Side-chain swaps in an antibody Fv against a Chloroflexota response regulator

The target was a response regulator from Chloroflexota, possibly a single domain of it: MNSEAVLVEKKRLFILTKNTASPWVTAVIAAIQPLGDVTVYDEAELWPVLASNPPDLLFLDASSFAQDVVKLVERLHQQQEKMPIIVASTSPTWQHARAVLMAGASDYIRHTFDAVQIRQICGEAMEG

The starting Fv, with each chain numbered sequentially: VH: EVQLVESGGGLVQPGGSLRLSCAASGYRVRYRFIHWVRQAPGKGLEWIGGIFLRSIITIFSPKFKGRFTISADTSKNTAYLQMNSLRAEDTAVYYCARVNLKHYFDYWGQGTLVTVSS VL: DIQMTQSPSSLSASVGDRVTITCRASSSVDPDSYHWYQQKPGKAPKLLIYSASVRYSGVPSRFSGSRSGTDFTLTISSLQPEDFATYYCQQDNDGFTFGQGTKVEIK

Co-folded model of the target and the binder:
């Protein structure tokens, strides 16, 4: 008869960073673009969109912020409790790992350029 | 099911070195913190240190920092305990244990015996 | 480091007895950072109680935990034959430290 096409809902993926042109952010965009529509925000741009149209995943570039992001993660999680948040840092520490996870992050990773690893981490976070 | 398997224990002379392995399997663990805890014969549990496998970051008991190091091979989902300058008092069963975010040490390996004897 | 002092270090009890084990922290610790473990001879420890009072999955209801100030208590309401073991408290507020253990023996 016909081959049935399975319609898979496209994912909406946000990257929150103050370093939109960094090599790492560029690598993340390329790695996760097969998963869905990727949009990069700074913090001021994010809040209005988050309130009205939250993503399936938020990737937070913690090292692009001058201040630690624990309070930011807490605010993001409180606003969108079901939204997975992946926090990434160039200089991860034990205290920050525990703090961001307790604040509501789904994962805490070191900056990586390994596209397969990036996609695995994102997929795990969106699955729950 | 989460499973942790220690290996690498054995007999070693004082001043020697030994590397223990902890292979983790069973399912994807989003907050995978692997810790080492030891127990001398007839004694209580003593925390050594841990590693967050996702980011390769470590934490140590001050007692062991410097003599012991913790590392990981994320491709094998395996943590390692490198023990240097071993002393008789380091004789113990060495456990690895998983810590999740709210429940420290919820899965334990079976332990591996390290004997430091001249 | 926060020191954890357990008492008693051992006790003898009969099946059906109510058993109470106390663990005292040397300084203030968040109640969510206290845990209890059971260890049988030749076996790895098993988690019983987390966050001072919450039973881990599969733990019988005869086990309960409570807190009063810096004193944390594990209670076994009616001791069963499989409960003869060594029990450890542990904190994770500042590093990870265990109490010295309490051995519960058959009388």
């Amino acid at each position: 008869m016909n081959s049935e096409a399975v319609l898979v809902e496209k994912k909406r993926l946000f990257i929150l960073t103050k370093n939109t042109a960094s090599p790492w952010v560029t690598a993340v965009i390329a790695a996760i673009q097969p998963l869905g529509d990727v949009t990069v925000y700074d913090e001021a741009e994010l809040w209005p969109v988050l309130a009205s149209n939250p993503p399936d995943l938020l990737f937070l570039d913690a090292s692009s912020f001058a201040q630690d992001v624990v309070k930011l993660v807490e605010r993001l999680h409180q606003q969108q409790e079901k939204m997975p948040i992946i926090v990434a840092s160039t200089s991860p520490t034990w205290q920050h790992a525990r703090a961001v996870l307790m604040a509501g992050a789904s994962d805490y990773i070191r900056h990586t350029f390994d596209a397969v690893q990036i996609r695995q981490i994102c997929g795990e976070a969106m699955e729950g | 099911e989460v499973q942790l398997v220690e290996s690498g224990g054995g007999l070693v002379q004082p001043g020697g070195s030994l590397r223990l392995s902890c292979a983790a399997s069973g399912y994807r663990v989003r907050y995978r913190f692997i810790h080492w805890v030891r127990q001398a014969p007839g004694k209580g549990l003593e925390w050594i240190g841990g590693i967050f496998l996702r980011s390769i970051i470590t934490i140590f008991s001050p007692k062991f920092k410097g003599r012991f190091t913790i590392s990981a091979d994320t491709s094998k989902n395996t943590a390692y305990l490198q023990m240097n300058s071993l002393r008789a008092e380091d004789t113990a069963v060495y456990y690895c244990a998983r810590v999740n975010l709210k429940h420290y040490f919820d899965y334990w390996g079976q332990g591996t015996l390290v004997t430091v004897s001249s | 480091d926060i020191q954890m002092t357990q008492s008693p270090s051992s006790l003898s009890a009969s099946v059906g007895d109510r058993v109470t084990i106390t663990c005292r922290a040397s300084s203030s610790v968040d109640p969510d950072s206290y845990h209890w473990y059971q260890q049988k001879p030749g076996k790895a420890p098993k988690l019983l109680i987390y966050s001072a009072s919450v039973r881990y999955s599969g733990v019988p209801s005869r086990f309960s935990g409570s807190r009063s100030g810096t004193d944390f208590t594990l209670t076994i309401s009616s001791l069963q034959p499989e409960d003869f073991a060594t029990y450890y408290c542990q904190q994770d507020n500042d590093g990870f430290t265990f109490g010295q253990g309490t051995k519960v023996e058959i009388k």

All structures and outcomes here were predicted by computer, and none was measured in a laboratory.

The first candidate carried heavy S55Y in CDR-H2, and its predicted effect was negative. The serine had donated a hydrogen bond to the backbone of Y108, in a target strand. With tyrosine, the Fv could not be placed reliably on the target. A short hydroxyl side chain can reach a backbone at close range, where an aromatic ring probably had too little room. The starting design remained the template, the best design so far and the basis for the next swap.

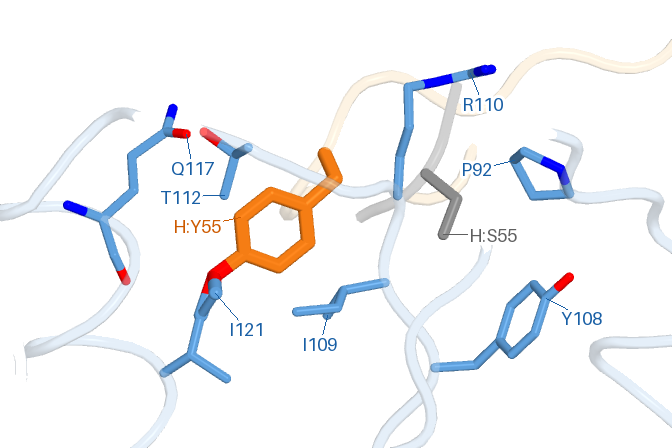
Heavy S55Y near target Y108, I109 and R110, with the old side chain in gray, the new one in orange and the target's residues in blue. Here and below, any dashes link polar atoms that lie close in one sampled model; the description keeps to bonds found in a majority of the models.

Heavy I57V, also in CDR-H2, was computed to be favorable. Isoleucine had rested against target P92 and Y108. Valine gave up Y108 and lay along P92, T93 and W94, where a target loop runs into a helix, while heavy F33 gained contact with target A97. Valine keeps the branched, nonpolar shape with one carbon fewer, which may have let the Fv settle closer to that helix. This candidate became the template.

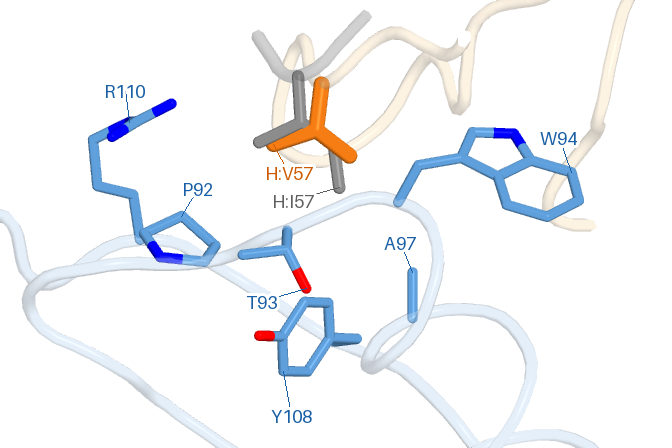
Heavy I57V with target P92, T93, W94 and Y108.

Next came heavy F33L in CDR-H1, with a strongly negative predicted effect. The phenylalanine had covered W94, A97 and L101, a nonpolar stripe along the target helix. The leucine version yielded no dependable model of the complex. Leucine is hydrophobic too, but it presumably could not replace the broad, flat face of the ring.

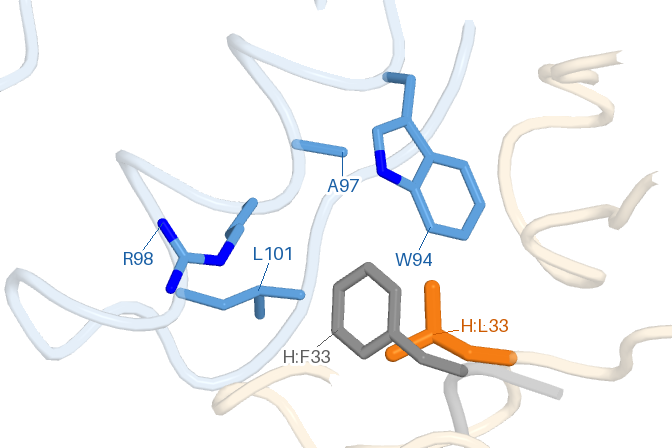
Heavy F33L beside target W94, A97, R98 and L101.

Heavy F33Y was computed to be highly unfavorable. The ring that had met target W94, A97 and L101 was still there, yet the binding arrangement became uncertain. The only addition was a hydroxyl, which may have been crowded or buried without a hydrogen-bond partner. Being aromatic was evidently not enough, and the template kept F33.

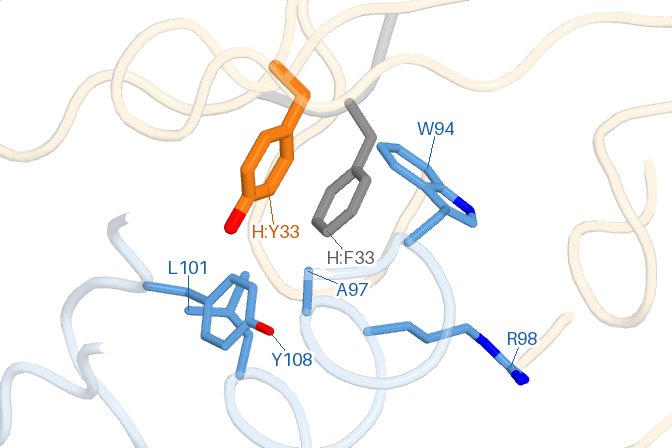
Heavy F33Y among target W94, A97, L101 and Y108.

For heavy F52L in CDR-H2, the predicted effect was large and negative. F52 had bridged A97 and L101 on the target helix and Y108 on the strand. With leucine, no trustworthy placement emerged, suggesting that the smaller side chain could not span both elements.

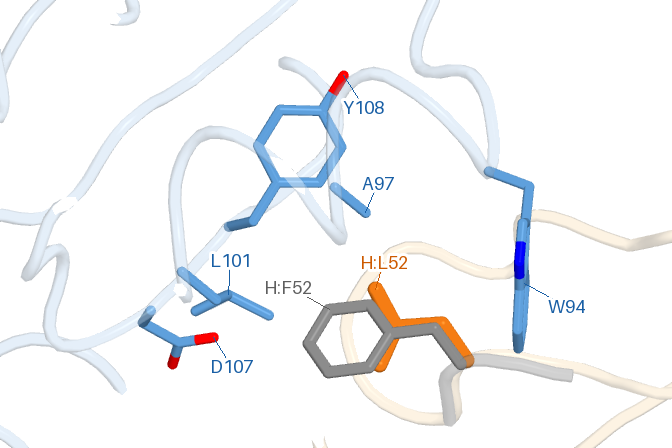
Heavy F52L with target A97, L101, D107 and Y108.

The swap heavy K102S, in CDR-H3, had a positive predicted effect. The lysine had made no consistent contact with the target. The serine lay against target R98 and formed a backbone hydrogen bond with it, and light D92 gained a backbone hydrogen bond to the same arginine. In exchange, heavy H103 lost its hydrogen bond to R98, and heavy L101 left target L101 and M102. Removing a long, positive side chain plausibly made it easier for the loop to approach a positive target residue. The template now carried heavy V57 and S102.

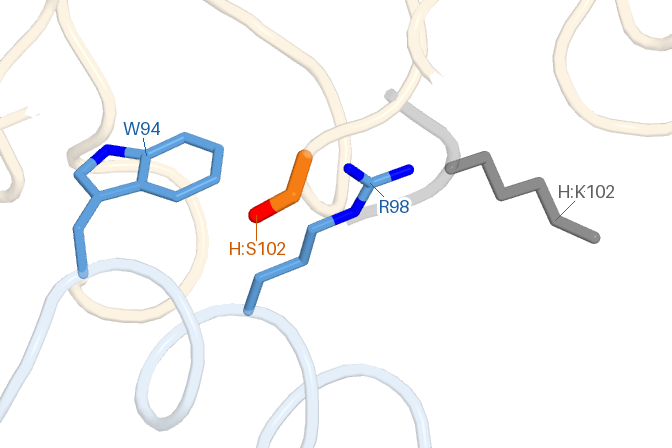
Heavy K102S near target W94 and R98, with the old binder laid onto the new pose.

Heavy G50Q in CDR-H2 was computed to be very unfavorable. The glycine had only grazed target W94, and glutamine left the complex without a well-defined arrangement. Glycine's lack of a side chain probably supplied space for the bulky tryptophan, so a position with little contact was not necessarily free to grow.

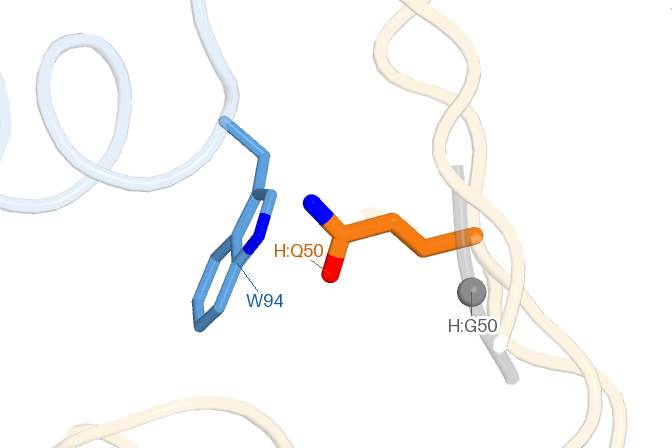
Heavy G50Q next to target W94.

Heavy V57I restored the original isoleucine in the newer template, and the predicted effect was sharply negative. It kept valine's contacts with target P92, T93 and W94 and added Y108. Heavy R54 also reached target I121, heavy L101 returned to target L101, and heavy H103 regained its hydrogen bond to R98, while heavy S102 stopped resting against R98. These contacts did not explain so large a setback, but the direction agreed with the earlier comparison: valine was preferred in both backgrounds.

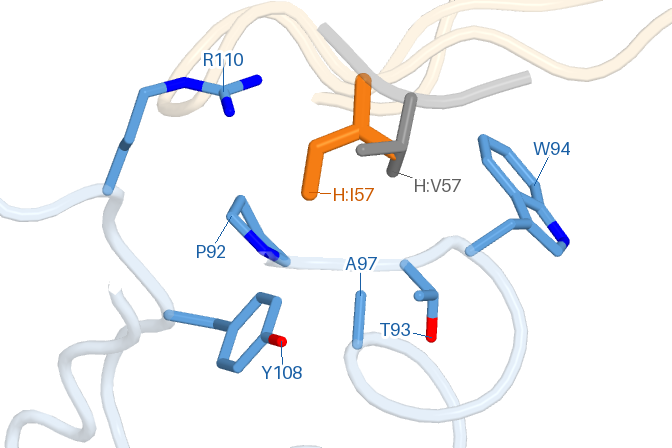
Heavy V57I alongside target P92, T93, W94 and Y108.

With heavy F33M, the computed outcome was strongly unfavorable. In this template F33 touched target R98 as well as W94, A97 and L101, whereas the methionine candidate could not be positioned with any assurance. A flexible nonpolar chain thus fared poorly, as leucine and tyrosine had. Together they suggested a site fitted to a rigid ring with no polar tip.

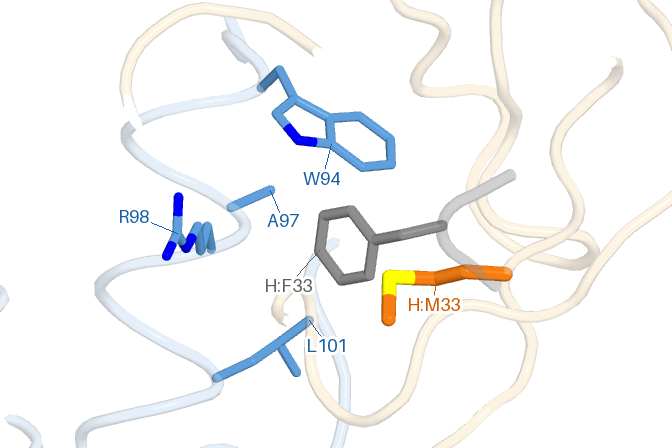
Heavy F33M facing target W94, A97, R98 and L101.

Heavy I59L in CDR-H2 had a negative predicted effect. Both residues leaned on target W94, and heavy H103 recovered its hydrogen bond to R98, so the contacts offered no clear cause. Isoleucine branches nearer the backbone than leucine does, and that shape may have suited the tryptophan better.

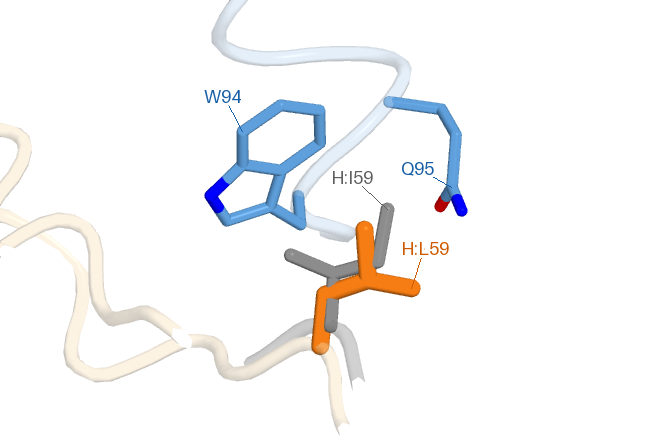
Heavy I59L beside target W94 and Q95.

The candidate with heavy V57P was computed to be highly unfavorable. Valine's fit along target P92, T93 and W94 gave way to an unreliable prediction of the whole complex. Proline is similar in size, but it restricts the backbone and lacks an amide hydrogen, so it may have distorted CDR-H2.

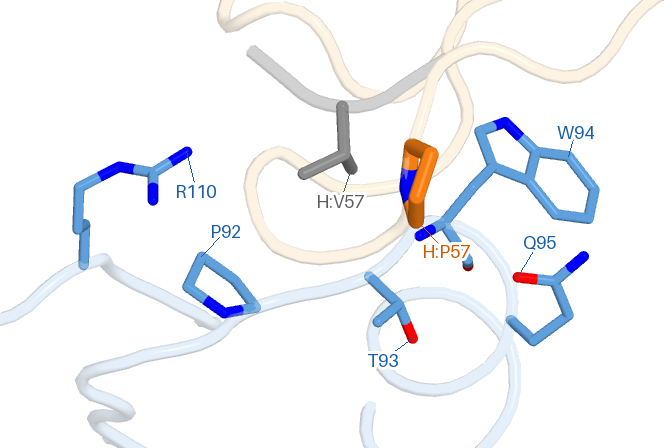
Heavy V57P near target P92, T93 and W94, with the variant laid onto the earlier design's pose.

A large negative effect was predicted for heavy S55F. By now the serine nestled against target P92 and Y108, kept its hydrogen bond to the Y108 backbone, and made a backbone hydrogen bond with R110. Phenylalanine produced no credible arrangement. Like tyrosine before it, it replaced a small hydrogen-bonding group with a large ring, supporting the inference that this spot was tight.

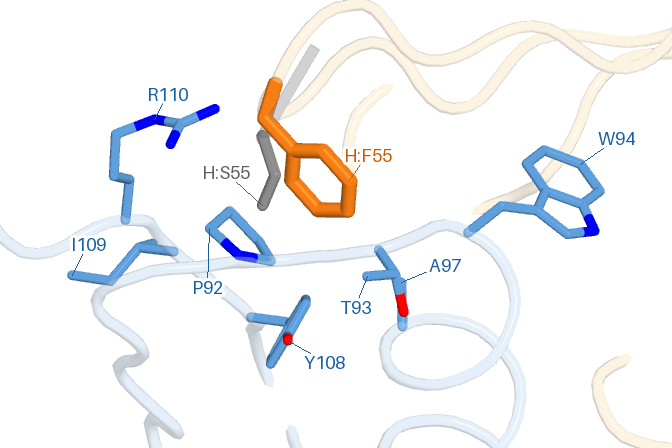
Heavy S55F with target P92, Y108, I109 and R110.

Heavy I56Q, in CDR-H2, was computed to be very unfavorable. Isoleucine had merely brushed target R110, and glutamine found no lasting partner. The Fv shifted on the target: heavy Y31 picked up target S106, but heavy F52 lost A97, and heavy S55 lost both P92 and its backbone bond to R110. The isoleucine may therefore have mattered indirectly, by holding its neighbors in place.

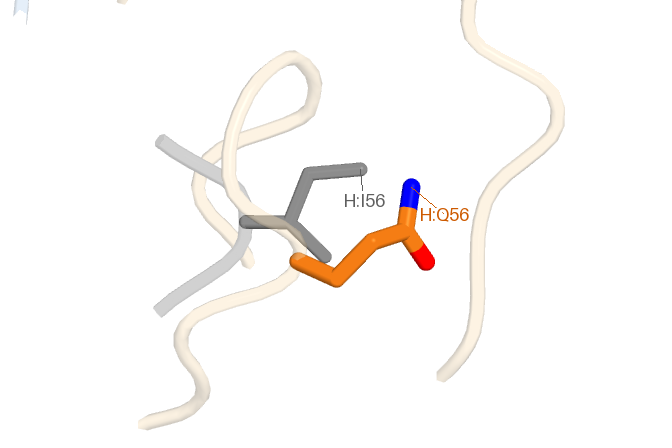
Heavy I56Q, with the old binder laid onto the new pose and no target residue close enough to be drawn.

For light S33Y in CDR-L1, the predicted effect was positive. Serine had scarcely reached target R98, whereas tyrosine lay against both R98 and M102. Light D92 also closed in on R98 and heavy R30 on target E124, although heavy S102 no longer rested against R98. An aromatic ring can pair well with an arginine's flat, charged group and with a methionine, and here there was apparently room for one. The swap joined the template.

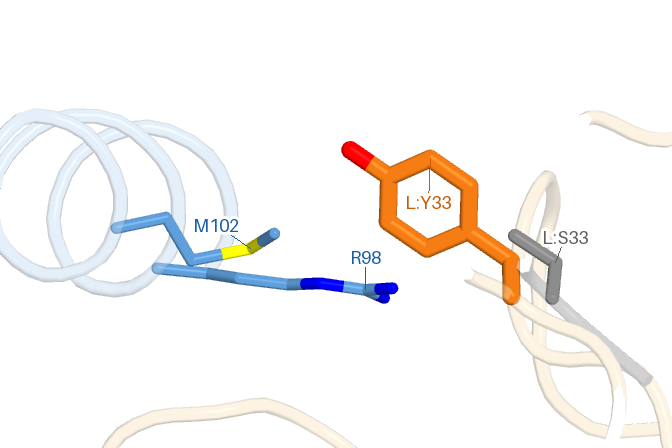
Light S33Y with target R98 and M102.

That candidate was the best overall, combining heavy I57V, heavy K102S and light S33Y. It was computed to be far more favorable than the start, although its modelled interface was only moderately certain.

The final Fv: VH: EVQLVESGGGLVQPGGSLRLSCAASGYRVRYRFIHWVRQAPGKGLEWIGGIFLRSIVTIFSPKFKGRFTISADTSKNTAYLQMNSLRAEDTAVYYCARVNLSHYFDYWGQGTLVTVSS VL: DIQMTQSPSSLSASVGDRVTITCRASSSVDPDYYHWYQQKPGKAPKLLIYSASVRYSGVPSRFSGSRSGTDFTLTISSLQPEDFATYYCQQDNDGFTFGQGTKVEIK

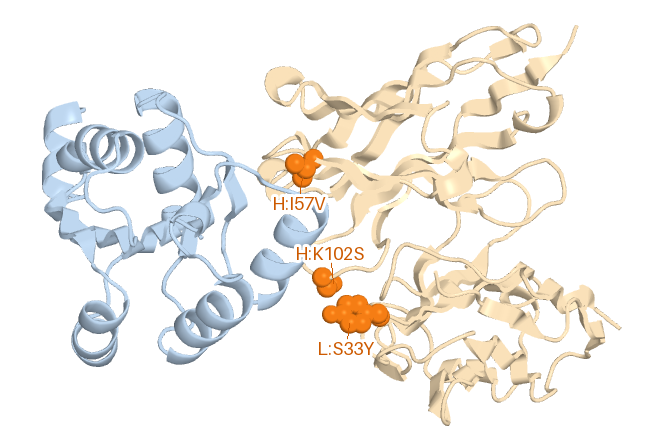
The final complex, with the target in pale blue, the binder in pale orange and the side chains that differ from the start as orange spheres.

Taken together, the predictions favored a closely fitted, largely nonpolar surface over the target helix bearing W94, A97 and L101. Phenylalanines at heavy 33 and 52 covered this patch, with F52 extending to target Y108. Target W94 was surrounded by heavy F33, H35, V57 and I59 and light F96, with glycine at heavy 50 apparently leaving it room. Along the target strand, the models favored a small hydrogen-bonding serine at heavy 55. Heavy R54 formed salt bridges with target D107 and E124, and heavy R30 with E124, though neither arginine was varied. Around target R98 and M102, the predictions favored serine over lysine at heavy 102 and tyrosine at light 33, with heavy H103 alongside and light D92 supplying an opposite charge to R98.

The predictions argued against replacing either phenylalanine, even conservatively, and against adding bulk at heavy 50 or 55. They also disfavored glutamine at heavy 56, isoleucine or proline at heavy 57, and leucine at heavy 59. Added size was favored only at light 33, where a short side chain had left R98 and M102 within reach of a longer one.